# A nanobody against the helices and loops of a SpoIIAA-like protein

Aromatic and aliphatic side chains lie close to charged ones at this site on a SpoIIAA-like protein from Hymenobacteraceae. The chemical problem is to cover the greasy groups without stripping water from polar neighbours that get no partner in return.

Target sequence: MVYYESEYATMKYFERERLVFTQYHGFTPSEELRRILAAVLDLVSTKEVELGLGDSRNMKVIRPADQEYINTVWFPEFLRLSKIRKSASIESTDVFNRMATKNILQTIGDRIPFEFQYFDSLKEACHWLGVDPAILSQ

Starting nanobody: QVQLQESGGGLVQAGGSLRLSCAASGYSIRNFYLGWYRQAPGKEREFVAAIDTGGNTEYADSVKGRFTISRDNAKNTVYLQMNSLKPEDTAVYYCAAYDVIRGDGTYWGQGTQVTVSS

This is the structural model for those sequences.
Amino acid sequence: MVYYESEYATMKYFERERLVFTQYHGFTPSEELRRILAAVLDLVSTKEVELGLGDSRNMKVIRPADQEYINTVWFPEFLRLSKIRKSASIESTDVFNRMATKNILQTIGDRIPFEFQYFDSLKEACHWLGVDPAILSQ
Amino acid sequence: QVQLQESGGGLVQAGGSLRLSCAASGYSIRNFYLGWYRQAPGKEREFVAAIDTGGNTEYADSVKGRFTISRDNAKNTVYLQMNSLKPEDTAVYYCAAYDVIRGDGTYWGQGTQVTVSS
């Protein structure tokens, strides 16, 4: 089920697997990033979501102001609403995006109550999550 | 738009040191992520070093411990200190800047040649 879609992101919910799968594209304007983040909150609060998978390979930098919003506004609400127990991510090929995500993790990492890990491919990430990678193309 | 000009390249013996400078004009670099890339003949441009607006740094594995990126916002300049140079470091070095407010792509300098003789 496509839960959210824009020029900058596609978010799919797989009910059987209890998985949210988000793919990011390009440089996300701050307003659009807030819509994507709000869609995550809506999904995790209204559906059974236990697994997360993020594909950031084509994502560009996250602005410092947006990093601050994630850390101080969005993440506390996510923790309150979410039942995610494992989340996997594929890192961006853009060094500035990787630096931004590192900064976010340095700020909130100690407060993450679920397993989080980076992978080189969707296949490896799915294996770690215990999910058949073939479902991602549906 | 920001304009970038590299300098400080040249010929150096293996084991030697060089310091590259990249002077920015048009805009202050305070709100820019800055980086150095290099391209050897017949090879693709590769990442060397990056520094964000808060001073956090990242390096390619091939240069860790030998190269240091720094920024001087007052002089509107980014530096690459290159120590323990090897012939494999021979390349054209490019300064790169990314405006984290506008997000309208990467700005590139014209490049400066670094040649490391054995």

Residues are numbered sequentially along each chain, not by an antibody scheme. All structures and effects on binding here are computed by a model, not measured.

At the start, binder Tyr33 in CDR1 lies against target Val61 and Phe96 and hydrogen-bonds to Gln67. Binder Phe47 and Ala50 cover target Val95. In CDR2, Asp52 and Glu58 flank target Met99, hydrogen-bonding to Asn103 and pairing with Lys102 respectively. In CDR3, Tyr98 meets target Phe27, Val61 and Phe96, while binder Val100 rests on target Pro64. Each variant is compared with the reference, the best design so far.

## CDR1 and CDR2 at the helical face

N56D, in CDR2, is predicted to bind worse. Binder Asn56 only grazes target Met99 and Asn103, and the model cannot place the variant with confidence, so the contacts offer no explanation.

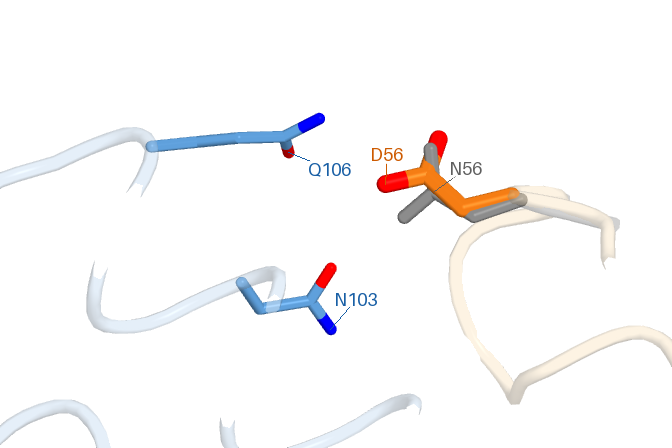
N56D near target Asn103 and Gln106, with the old side chain gray, the new one orange and target residues blue. Throughout, dashed lines are the polar contacts of just the one model drawn; the text counts only contacts that most of the models share.

With Y33R, computed binding goes down sharply. No reliable pose emerges, but a flexible cation is presumably a poor substitute for a ring that covers target Val61 and Phe96 while bonding to Gln67.

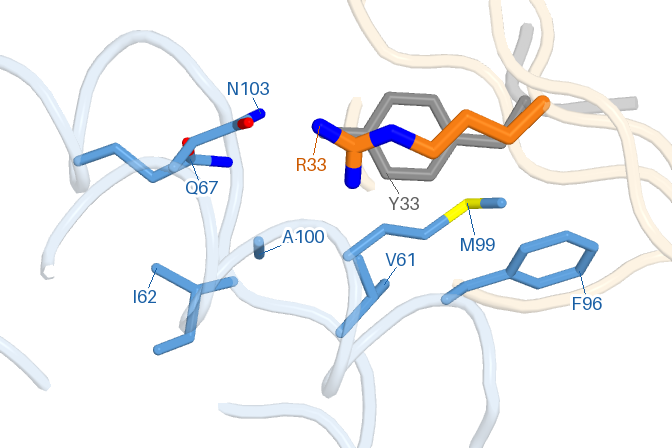
Y33R among target Val61, Gln67, Phe96 and Met99.

E58D is less likely to bind, by the model. The replacement keeps the charge but removes a methylene, which may leave it short of target Lys102 and Met99. The pose is too uncertain to confirm that.

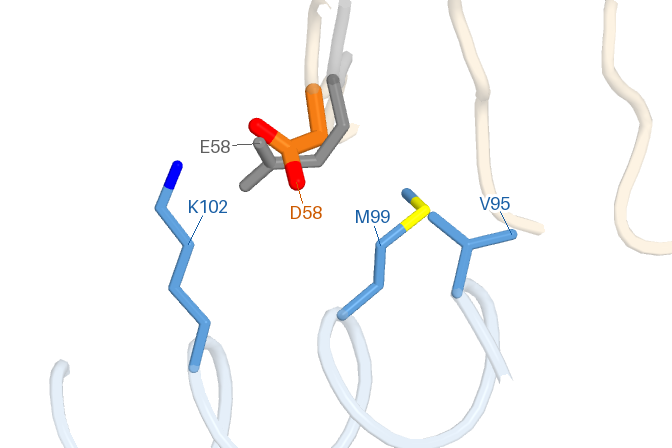
E58D beside target Val95, Met99 and Lys102.

## CDR3 and the target's loops

T106Y is predicted to boost binding and becomes the reference. Binder Thr106 makes no lasting contact, whereas the tyrosine reaches target Phe27, Asp94 and Phe96 and hydrogen-bonds to Asp94. A ring with a polar tip seems well suited to an aromatic patch bordered by an acid. Elsewhere, binder Tyr33 picks up target Pro64, and the backbone of binder Gly103 bonds to target Arg63.

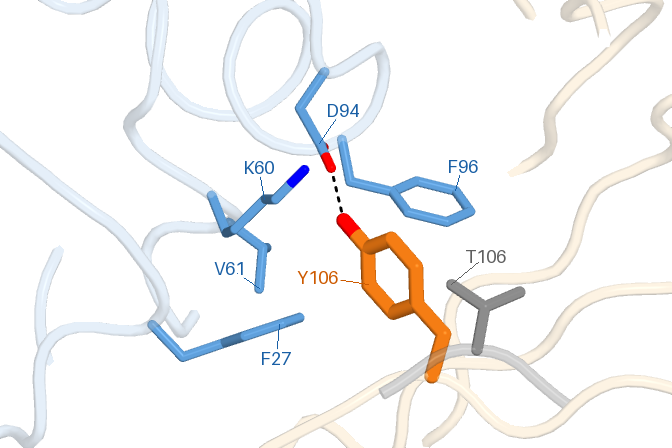
T106Y with target Phe27, Lys60, Val61, Asp94 and Phe96.

The predicted effect of Y106D is negative. Aspartate loses the ring's contacts, probably because it is short and shares the charge of target Asp94. The backbone bond to target Arg63 moves from binder Gly103 to Val100.

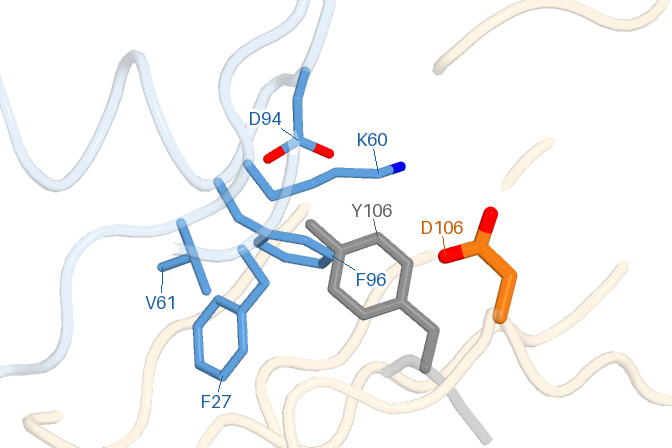
Y106D near target Phe27, Asp94 and Phe96.

G103I is also predicted to bind worse. The isoleucine touches target Phe27 and Arg63, but the backbone hydrogen bond to Arg63 disappears. Glycine may permit a loop conformation that a larger residue resists.

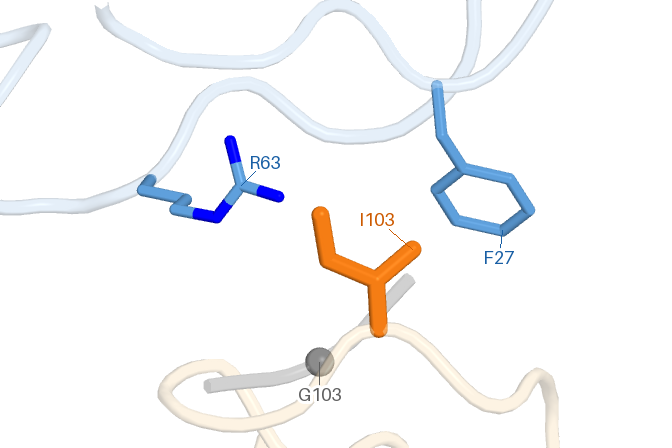
G103I beside target Phe27 and Arg63.

## Around the target's Met99

N56D, now tried with Tyr106 in place, makes computed binding go up and is carried forward. The aspartate forms a salt bridge with target Lys102, while binder Glu58 pairs with target Arg98, so each acid has a basic partner. Binder Tyr33 shifts toward target Met99, giving up Val61, Pro64 and Gln67, and binder Ala96 meets target Phe96. The same replacement evidently fares differently in a different background.

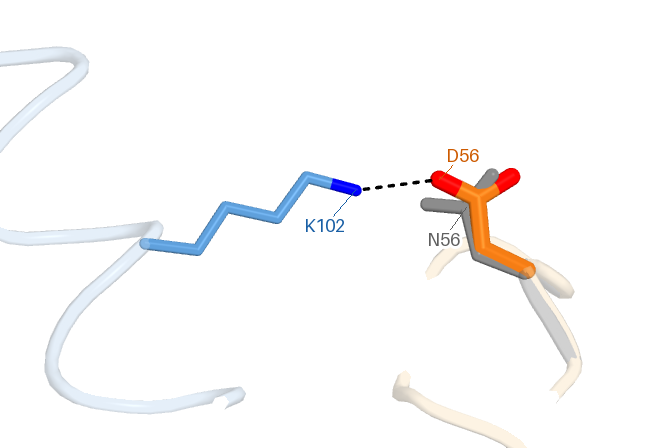
N56D and target Lys102, with the old binder laid onto the new pose.

E58M is predicted to diminish binding greatly. Methionine lies against target Val95, Arg98 and Met99 but cannot keep the salt bridge to Arg98, and binder Tyr106 loses target Phe27. Taken with E58D, this suggests that the position needs both charge and reach.

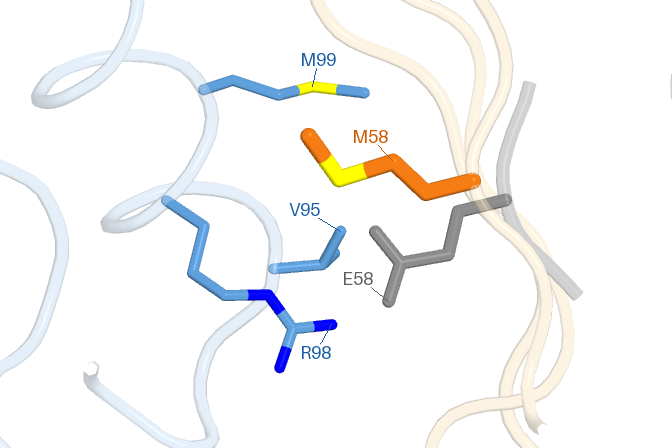
E58M against target Val95, Arg98 and Met99.

The CDR1 pair Y33L/L34F is far less likely to bind, by the model. Binder Leu33 touches target Phe96, Met99 and Ala100 just as the tyrosine does, and position 34 stays marginal. Binder Ala50 gains target Met99, while binder Tyr98 loses target Pro64. These modest shifts hardly explain the drop, and neither replacement can be singled out.

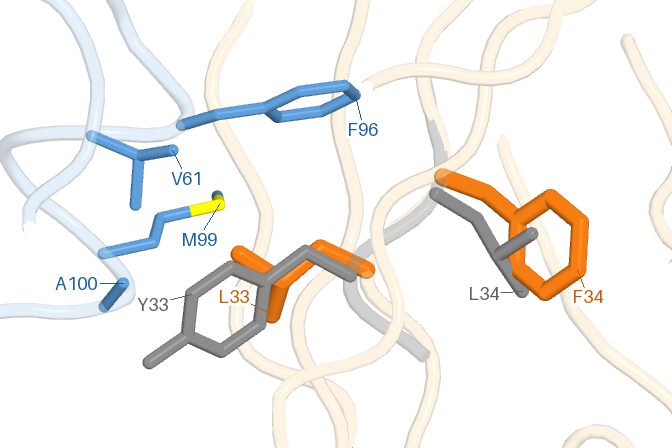
Y33L/L34F near target Val61, Phe96, Met99 and Ala100.

## CDR3 and the edge of CDR2

For G103L, the predicted effect is strongly negative. The model finds no convincing arrangement of the complex. As with isoleucine, added bulk may disturb the binder backbone where it bonds to target Arg63.

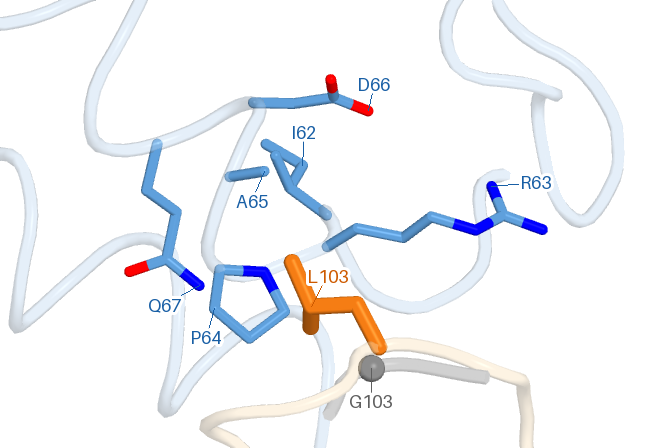
G103L by target Ile62 through Gln67, with the variant laid onto the earlier design's pose.

Computed binding goes down with D99G. Binder residue 99 only brushes target Pro64 before and after, so any cause may lie within CDR3, which a glycine could loosen.

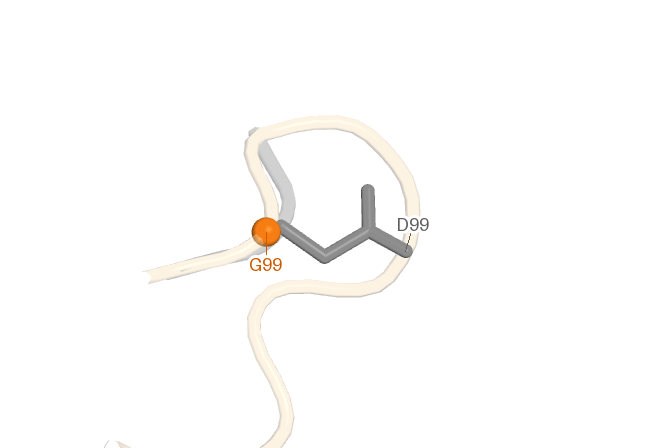
D99G, with no target residue close enough to be drawn.

G55D/Y98A is predicted to bind better, and both replacements enter the reference. Binder position 55 stays clear of the target either way. Binder Ala98 keeps target Phe96 but gives up the tyrosine's contacts with Phe27, Val61 and Pro64.

Meanwhile, binder Tyr33 leaves target Met99 and regains Val61 and its bond to Gln67, and binder Ala50 reaches target Phe96. Binder Asp56 loses its bridge to target Lys102, and binder Glu58 leaves target Val95. Removing a bulky ring may let its neighbours settle, but the effects of the two replacements cannot be separated.

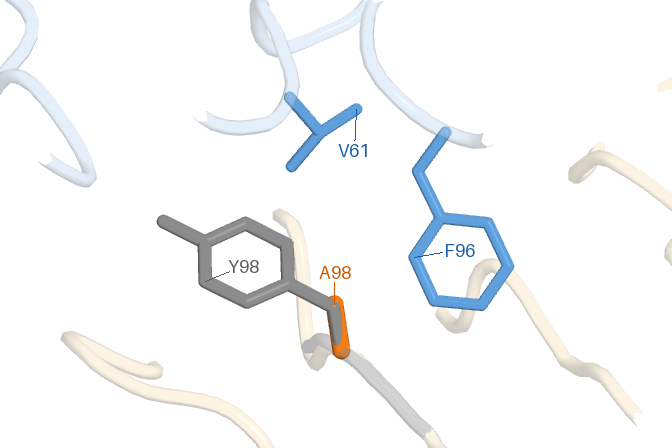
Y98A near target Val61 and Phe96, with the old binder laid onto the new pose.

## CDR2 by the target's Asn103, and CDR3 nearby

D52I is predicted to bind much worse. Isoleucine still touches target Met99 but cannot hydrogen-bond to Asn103, and binder Ala50 loses its own contact with Met99. Leaving the target's amide without this partner is a plausible cost.

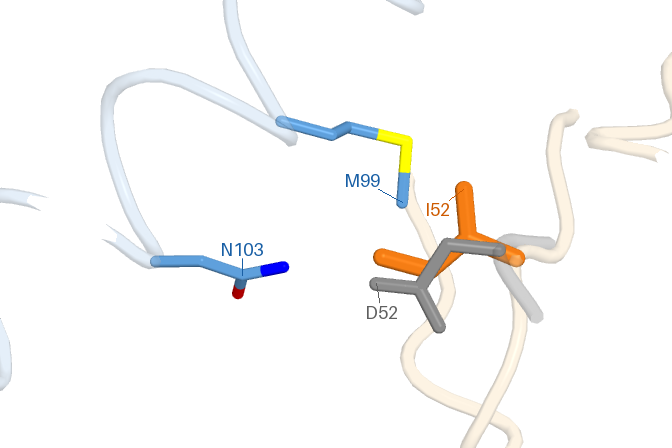
D52I beside target Met99 and Asn103.

With D52Q/A97L, computed binding falls steeply. Binder Gln52 retains both the Met99 contact and the Asn103 bond on the target, while binder Leu97 loses the alanine's faint touch on target Phe96. Binder Tyr33 even gains a bond to target Asn103, and binder Glu58 regains target Val95. Keeping the hydrogen bond is thus no guarantee. Lost charge at 52 or crowding at 97 could be responsible, but the contacts do not decide.

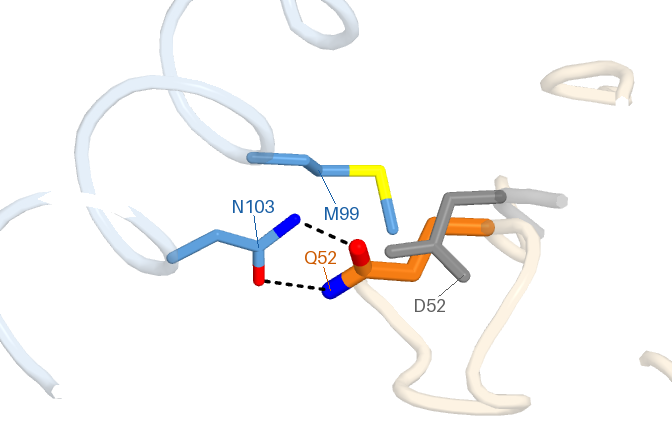
D52Q with target Met99 and Asn103.

D56G/G103F is much less likely to bind, by the model. Binder position 56 is peripheral before and after, and binder Glu58 again picks up target Val95. Binder Phe103 spreads over target Phe27, Val61 and Arg63 but forfeits the backbone bond to Arg63. That echoes G103I, although D56G may contribute.

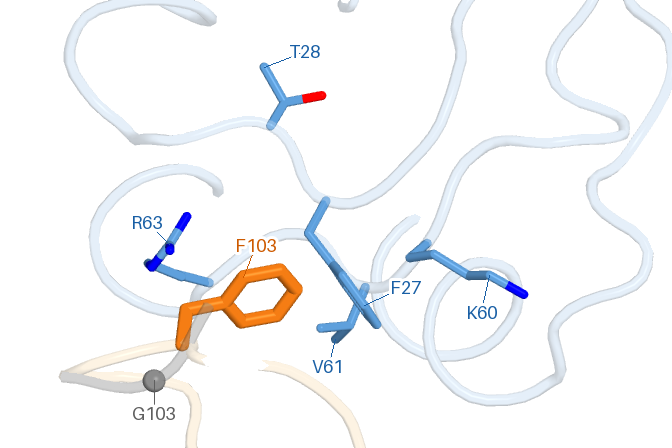
G103F against target Phe27, Val61 and Arg63.

## The aromatic patch and its surroundings

Y33H has a large negative predicted effect. Binder Tyr33 here covers target Val61, Pro64 and Phe96 and bonds to Gln67. The variant's pose is unresolved, but a smaller, more polar ring probably cannot do both jobs.

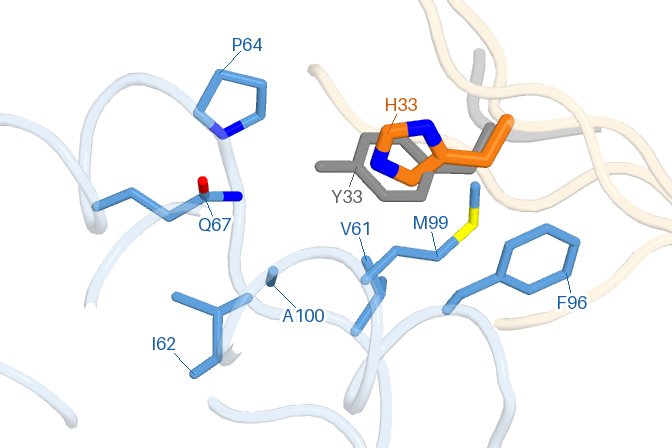
Y33H among target Val61, Pro64, Gln67 and Phe96.

I51A/D104G is predicted to diminish binding. Binder positions 51 in CDR2 and 104 in CDR3 merely skim target Met99 and Phe27, respectively, in both designs. Their neighbours change, however: binder Ala50 loses target Met99, and binder Gly103 loses its bond to target Arg63. Either replacement may remove support from its loop.

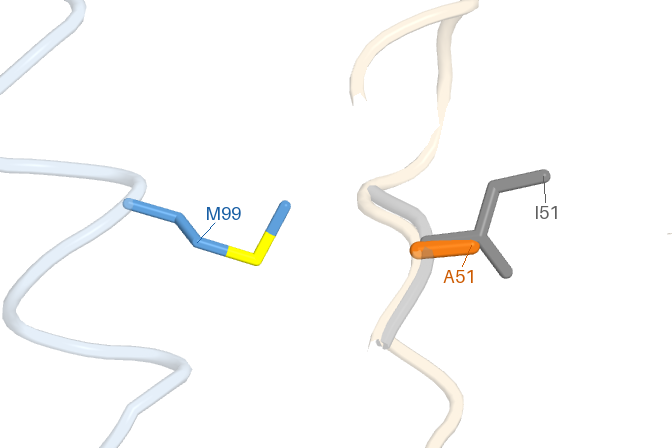
I51A near target Met99.

Y106R is predicted to bind far worse. Arginine forms a salt bridge with target Asp94 and still touches Phe96, but it abandons target Phe27, Lys60 and Val61, including the tyrosine's hydrogen bond to the Val61 backbone. Binder Gly103 also lets go of target Arg63. Complementary charge apparently cannot make up for the ring's fit.

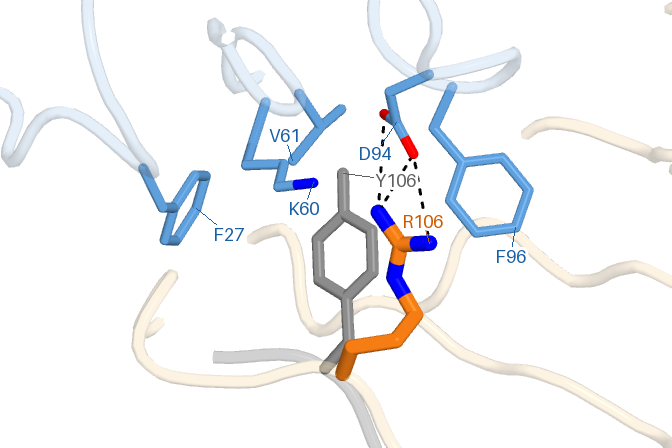
Y106R with target Phe27, Lys60, Val61, Asp94 and Phe96.

## What the site asks of a binder

The best design carries G55D/N56D/Y98A/T106Y. It is predicted to bind far better than the starting nanobody, and its modelled interface is confident.

Final nanobody: QVQLQESGGGLVQAGGSLRLSCAASGYSIRNFYLGWYRQAPGKEREFVAAIDTGDDTEYADSVKGRFTISRDNAKNTVYLQMNSLKPEDTAVYYCAAADVIRGDGYYWGQGTQVTVSS

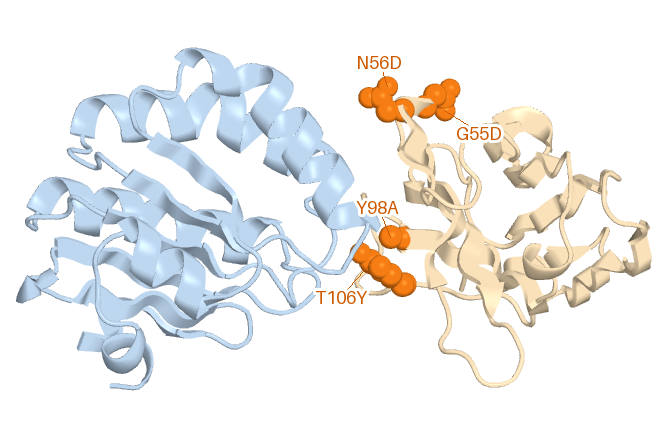
The final complex, with the target pale blue, the binder pale orange and side chains that differ from the start as orange spheres.

The predictions favor tyrosines at binder positions 33 and 106. Both lie against target Val61 and Phe96 and add hydrogen bonds, Tyr33 to Gln67 and Tyr106 to Asp94 and the Val61 backbone. Binder Phe47, Ala50 and Val100, none of them varied, extend the nonpolar cover over target Val95, Met99 and Pro64. Alanine is accommodated at binder position 98, though it is tested only with G55D.

Along the helix, the predictions favor acids of particular lengths: binder Asp52 for target Asn103, and binder Glu58 for a basic partner, Lys102 in the final design. The predicted benefit of binder Asp56 depends on its background, and its salt bridge does not persist. Glycine is preferred at binder position 103, where the backbone meets target Arg63.

By the model, the things to avoid are charged or smaller substitutes for those tyrosines, hydrophobic replacements for binder Asp52 and Glu58, and bulk at binder position 103, even when it adds contact. Trimming binder Asp99, or Ile51 and Asp104 together, is also disfavored, however little they touch the target.